Engineer: The target is a thioredoxin-dependent peroxiredoxin from Pseudomonadota.

Target sequence: MLAIGDHAPTLSIPTDTDMFSLAEQGGKKVVIFFFPRADTPGCTKEAEQFSALQDEFTAQDTVVIGVSKDKPAKQAKFRAKYGLTCLLGADHETSFCEEFGVWVEKSMYGKTYMGIQRASFIIGSDGKIVAIWPKVKVAGHAADVLETLKAL

Starting binder: SKKERQKREIRAVLRDMVRLVIDSYSKYFTPRQVRRLYRRFLRENGLDLSKLISDLVAEAGNDDDLYDGLVDEFIELMLEEFKNFLDKLLQ

The predicted pose of the binder on its target:
């Protein structure tokens, strides 16, 4: 996983609408929340929490993007179903999750598989990582990120 | 009840997972074939869905955050294991 002070990756990834690149955010801060899969209970609650606070993140000159390995079409359906307002990165054929170090081996019922570690990052206006949540609990998370952002 | 609603939700998410696999393997299998192979996958791996779902809901108890996390992880595991099963058949 990347560390505080590291430059964030500059690769572009698709979203449900357009391409997204950290390098093209015009000096804004960026909040990235990595989630395992669109339209599962935990991921839905997390995305809804960030969407509910969208205006407050915008007031902090901050772009919010959720990223998973779902295809762009799946992210579009996810947005429409729940009225999500944040960006939804579709890292289906790109390596954004891998470059952040959040594509990891997981285990359940004695079996292992590759998956996304639920983690969040704040990227400063200079493109450097300024805050990390390496293992997110969904309850209250978007509010915690916002409070940290305001304290920067 | 809350427990029965949760079980219905997990079954719905599993059905959506199977639709995702149907789309991903449409070059090789029809939807009917994928559903038949899913039942075979469950049988050959000794996966009793009713018991697994009941155990998952029981483990979560009244902790909604734990429930959400367990369901997310369970679906990811089932998807990966079923894809591996299908990939092995295509070797």

Analyst: The structures and every effect on binding are computed, not measured, and reflect how a structure prediction model judges the interface.

Engineer: The starting binder is our template. Its E81, on helix 4, rests against target K111. What does E81A do?

Analyst: It is predicted to be harmless, with no real gain, so the template stays. Alanine makes no lasting contact, which suggests the glutamate contributes little here.

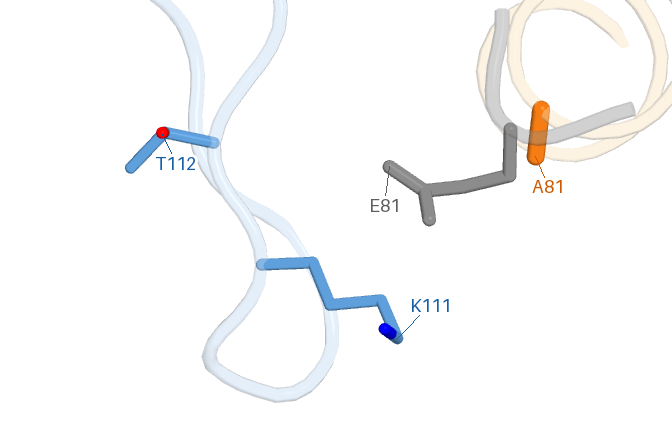
E81A beside target K111 and T112, with the old side chain gray, the new one orange and target residues blue. These views use one predicted model apiece and draw its polar contacts as dashes; the discussion ignores those that don't recur across predictions.

Engineer: On binder helix 1, L20 only grazes target R37. How does L20D fare?

Analyst: This candidate is predicted to bind far better and becomes the template. The aspartate forms salt bridges with target R37 and K74. Pairing with these positive side chains probably outweighs repulsion from the target's nearby D70.

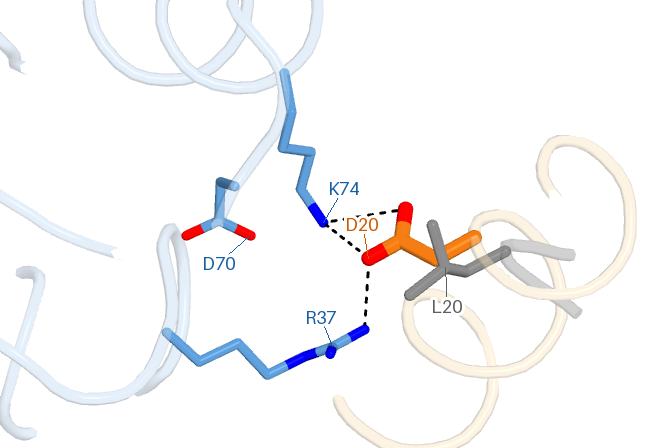
L20D with target R37, D70 and K74.

Engineer: What about E9M with L77E? Binder E9 touches target P41, while L77 lies against target M108, Y109, K111 and Y113.

Analyst: The calculation strongly disfavors the pair. Methionine still touches P41, but the new glutamate keeps only M108 and Y113. Putting a charge against that largely nonpolar patch may be costly, though neither edit is tested alone.

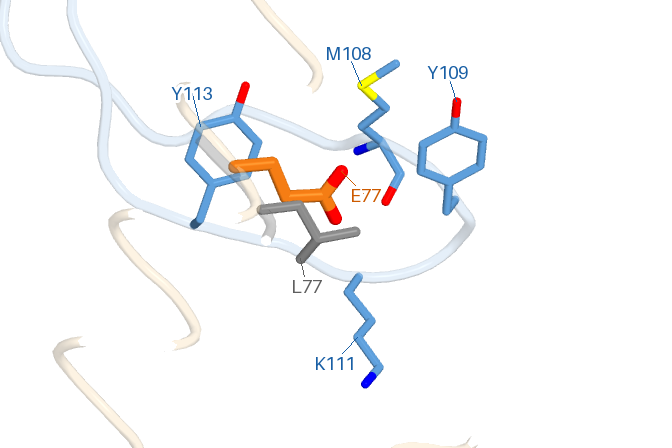
L77E with target M108, Y109, K111 and Y113.

Engineer: Suppose that leucine changes through L77G, together with E76Q. Binder E76 has a salt bridge to target K106 and a hydrogen bond to target Y113.

Analyst: Together they are predicted to strengthen binding, and both enter the template. Q76 settles against target P36 and G115 and hydrogen bonds to the backbone of I116, while G77 hardly reaches the target. Binder L47 and L52 now meet target Y109, and binder N45 hydrogen bonds to target K111. Removing bulk and charge may let the binder seat differently.

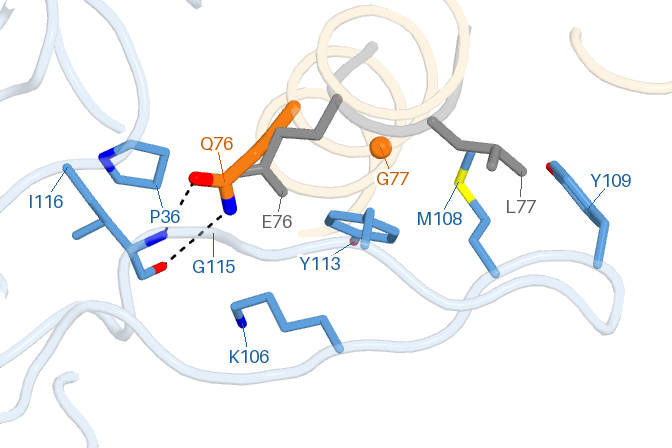
E76Q and L77G among target P36, K106, M108, Y109, Y113, G115 and I116.

Engineer: Binder D16 bridges to target R37 and K74, close to D39, and binder E80 leans on target Y113. What happens with D16T and E80K?

Analyst: The candidate is predicted to bind far worse. K80 touches target W103 as well as Y113, but threonine gives up the salt bridges. Their loss is a plausible cause, although the charge reversal at 80 could contribute.

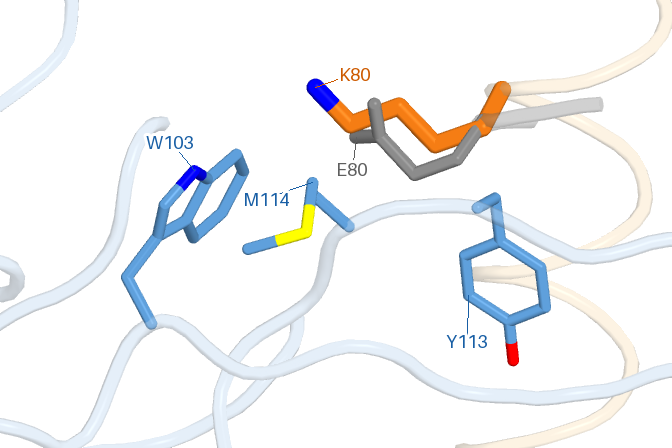
E80K near target W103, Y113 and M114.

Engineer: And D20G with M78G? Binder D20 pairs with target R37 and K74, and M78 sits against target M108.

Analyst: That combination is predicted to be very harmful. G20 merely brushes R37, and G78 does the same with target Y109. Losing both charge pairing and nonpolar contact probably hurts, and glycines can also destabilize helices.

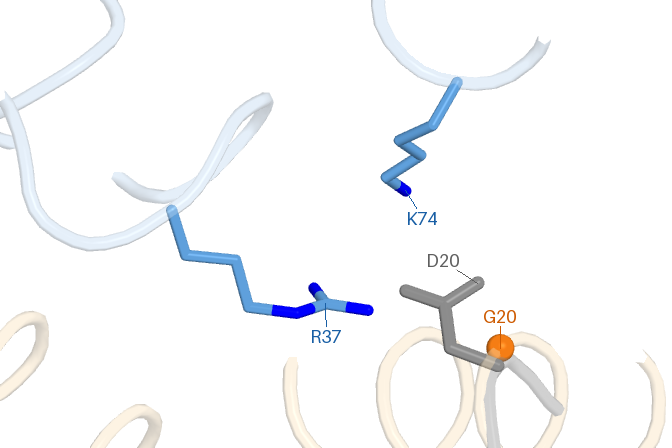
D20G with target R37 and K74.

Engineer: Take L52M and N84V. On binder helix 3, L52 contacts target Y109, while N84 on helix 4 skims target T112 and Y113.

Analyst: These edits are predicted to weaken binding. M52 stays on Y109, V84 has no consistent partner, and binder L47 comes away from Y109. Poorer packing around that tyrosine could be responsible, but the edits' effects can't be separated.

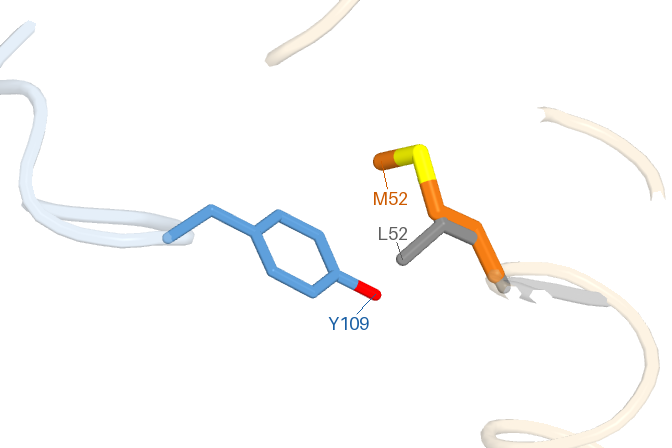
L52M beside target Y109.

Engineer: What if that Y109 contact gets L52F, paired with E81D? In this template, binder E81 lies along target K111 and Y113.

Analyst: This pair is heavily disfavored by the calculation. F52 keeps Y109, D81 scarcely reaches K111, and binder M78 loses target M108. Aspartate may be too short for this surface, or the larger ring may displace its neighbors.

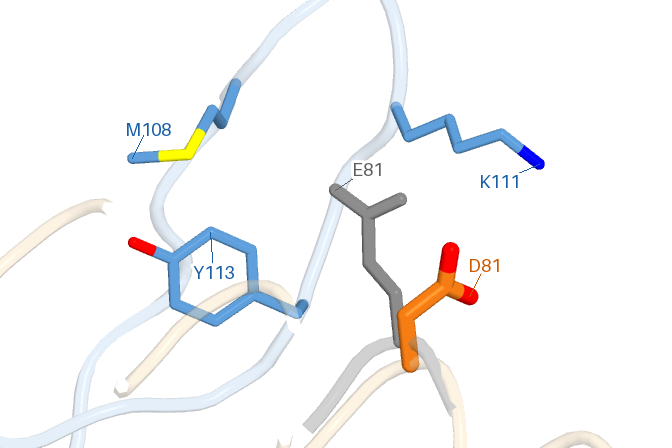
E81D with target M108, K111 and Y113.

Engineer: How about V13F with D72E? Binder V13 lightly touches target R37 and T40. Binder D72 hydrogen bonds to target T40 and the backbone of G42 and C43, and forms a salt bridge with R118.

Analyst: Predicted binding is far worse. F13 lies against target T40 and P41. E72 retains the backbone bonds and the salt bridge but loses the hydrogen bond to T40. The site may need aspartate's exact reach, though the phenylalanine can't be ruled out.

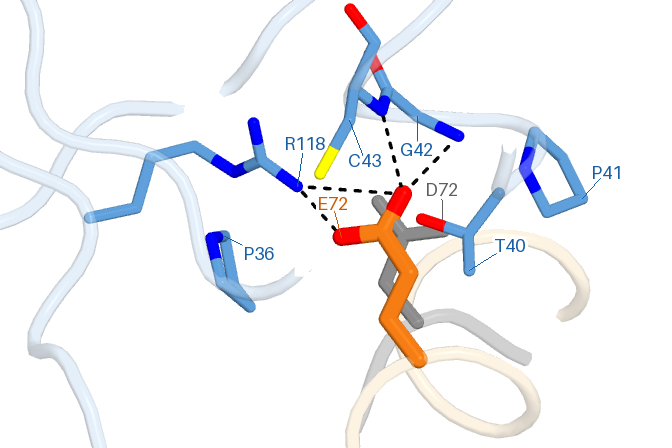
D72E among target P36, T40, P41, G42, C43 and R118.

Engineer: D16W alone replaces a binder aspartate that pairs with target R37 and K74. What is the call?

Analyst: It is predicted to weaken binding greatly. Tryptophan spreads over target R37, A38, D39 and K74, but can't form salt bridges. As a lone edit, it suggests that charge pairing is worth more here than covering extra surface.

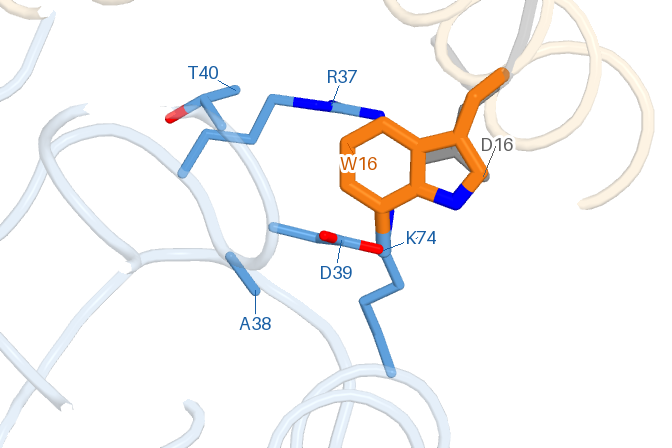
D16W with target R37, A38, D39, T40 and K74.

Engineer: Consider D72Y and G77M. Binder D72 holds the target's T40 to C43 stretch and R118, while G77 is just within reach of target M108 and Y113.

Analyst: The candidate is predicted to bind much worse. Y72 touches target R37, T40 and P41, and M77 touches K111 and Y113. The binder shifts position, and its D16 loses its salt bridges. Added bulk and the missing aspartate network probably make the earlier seating hard to keep.

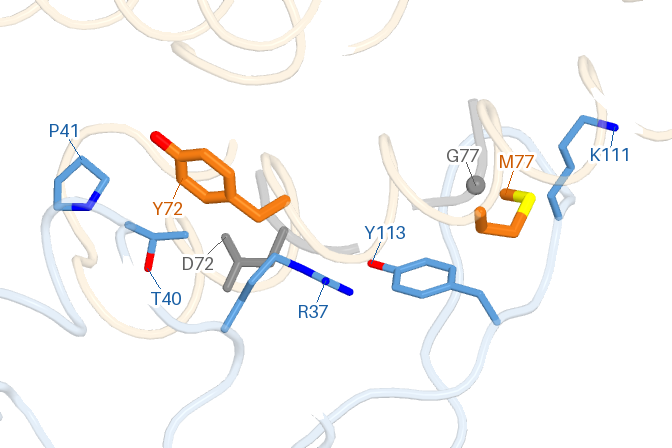
D72Y and G77M with target R37, T40, P41, K111 and Y113, the old binder overlaid on the new pose.

Engineer: Binder M78 rests on target M108. Does M78I matter?

Analyst: The calculation is essentially indifferent, so the template keeps methionine. Isoleucine also contacts M108, suggesting that either nonpolar side chain can do the job.

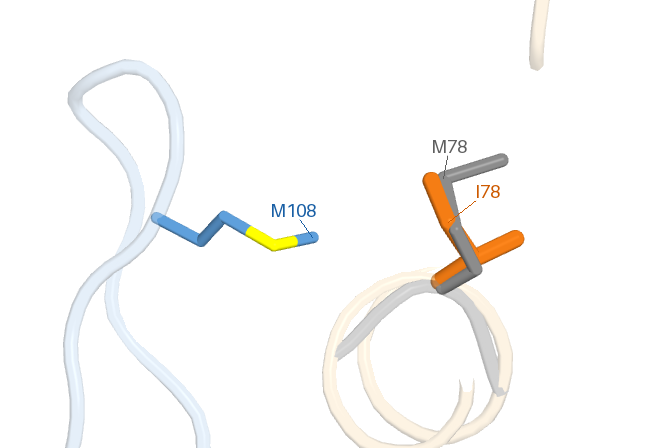
M78I beside target M108.

Engineer: And M17F, where the binder's methionine has only a glancing contact with target R37?

Analyst: That edit is predicted to be harmful. Phenylalanine's contact with R37 is just as faint, and binder L79 now meets that arginine. The contacts don't explain the result.

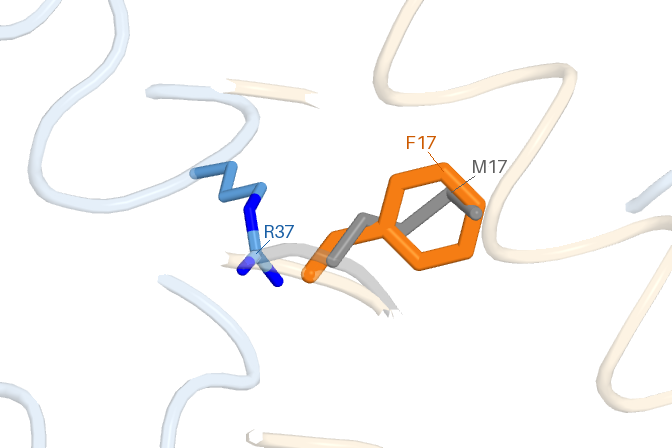
M17F beside target R37.

Engineer: What do F74Y and E81Y do? Binder F74 sits on target Y109, and E81 on target K111 and Y113.

Analyst: They are disfavored by the calculation. Y74 adds target M108, while Y81 touches M108 and K111 through Y113 and hydrogen bonds to the backbone of M108 and K111. Binder L47 loses Y109, so crowding is possible, but the cause is unclear. A busier interface need not be a better one.

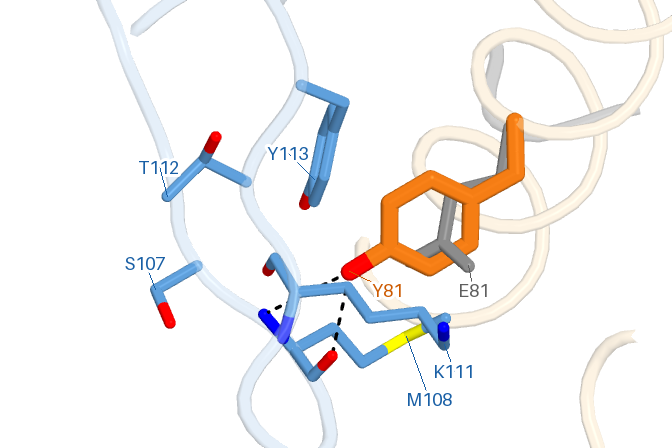
E81Y with target S107, M108, K111, T112 and Y113.

Engineer: How does G77I with L79G compare? Binder G77 grazes target M108 and Y113, and L79 grazes target R37.

Analyst: It is predicted to bind far worse than the template. I77 presses against M108 and Y113, but binder N45, L47 and M78 lose their respective contacts with target K111, Y109 and M108. Bulk at 77 may prop the surfaces apart, and glycine at 79 may loosen the helix.

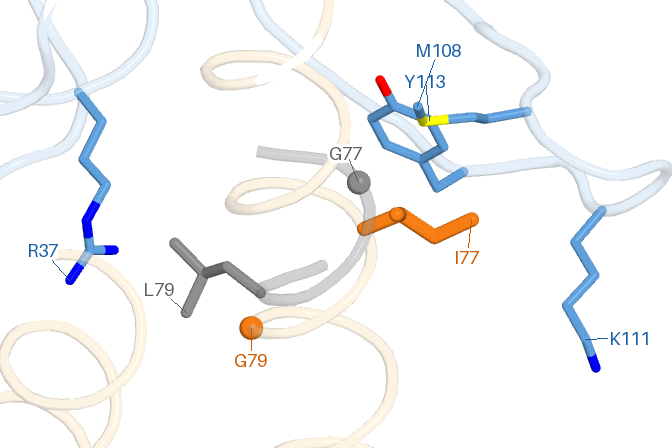
G77I and L79G with target R37, M108, K111 and Y113.

Engineer: What about V13Y and E81L? Binder V13 hardly reaches target R37 and T40, and E81 lies against target K111 and Y113.

Analyst: The pair is predicted to be helpful and becomes the template. Y13 rests on target T40 and P41, and L81 keeps the glutamate's partners. The ring may fill space that valine leaves open, while leucine may suit the target's tyrosine and the carbon chain of its lysine. Neither edit can take sole credit.

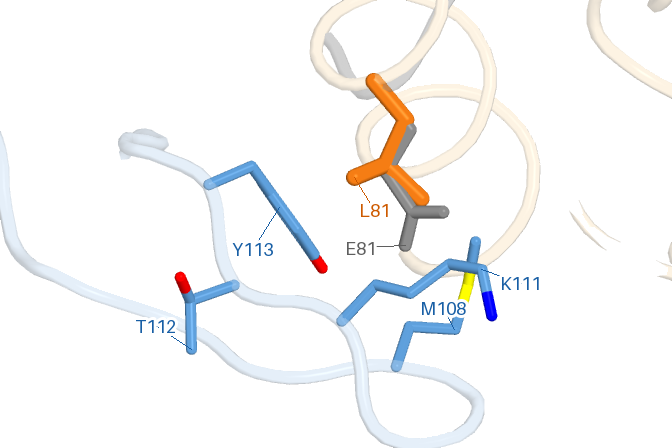
E81L with target M108, K111, T112 and Y113.

Engineer: Suppose V71F comes with D72Y. Binder V71 touches target P41, and D72 still bonds to target T40, G42, C43 and R118.

Analyst: The calculation disfavors this by a wide margin. F71 contacts T40 and P41, and Y72 lies against target P36 and R118 without the aspartate's hydrogen bonds or salt bridge. Every candidate replacing D72 fares much worse, which points to that network, although each carries a second edit.

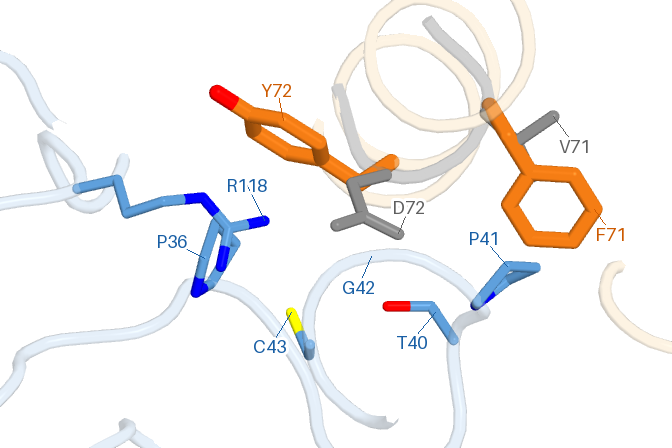
D72Y and V71F among target P36, T40, P41, G42, C43 and R118.

Engineer: Binder E73 forms a salt bridge with target K106. What does E73D change?

Analyst: Predicted binding is about the same, and the template stays. The shorter aspartate only brushes target K106, M108 and Y113, so this salt bridge appears dispensable.

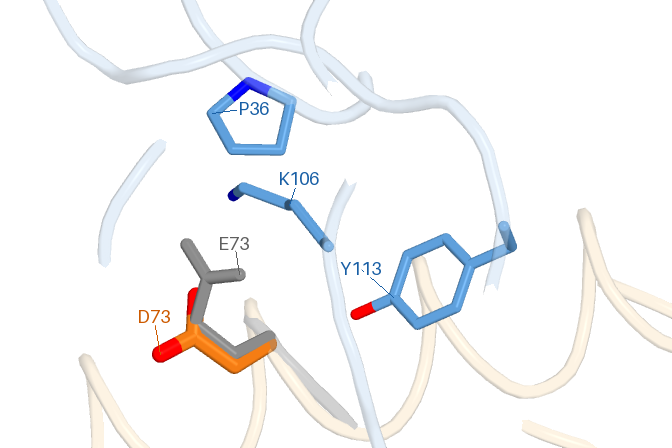
E73D with target P36, K106 and Y113.

Engineer: Which candidate is best overall?

Analyst: The one carrying V13Y, L20D, E76Q, L77G and E81L. It is predicted to bind far better than the start, with a confidently modelled interface.

Final sequence: SKKERQKREIRAYLRDMVRDVIDSYSKYFTPRQVRRLYRRFLRENGLDLSKLISDLVAEAGNDDDLYDGLVDEFIQGMLELFKNFLDKLLQ

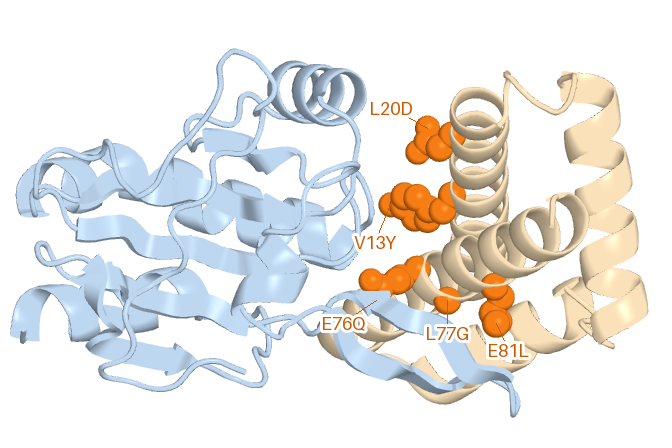
The whole final complex, with the target pale blue, the binder pale orange and side chains that differ from the start as orange spheres.

Engineer: So what does this target want from a binder?

Analyst: The predictions favor aspartates at binder positions 16 and 20, facing target R37 and K74. Those have the clearest support, because single edits test them. They also favor aspartate at binder 72, where a short acid reaches target T40, R118 and the backbone of G42 and C43.

Around those anchors, the favored design puts binder Y13 and V71 on target P41, and Q76 against the backbone of target I116. Nonpolar binder residues L47, L52, F74, M78 and L81 cover the target's M108 to Y113 stretch, with isoleucine equally acceptable at 78 and glycine apparently leaving room at 77.

The calculations argue against removing the anchoring aspartates or lengthening the one at 72. Candidates with charge or bulk at 77, glycine at 78 or 79, or larger rings at 74 and 81 are also disfavored, though that evidence comes from paired edits. Added contacts alone are a poor guide to predicted binding, especially when they displace existing ones.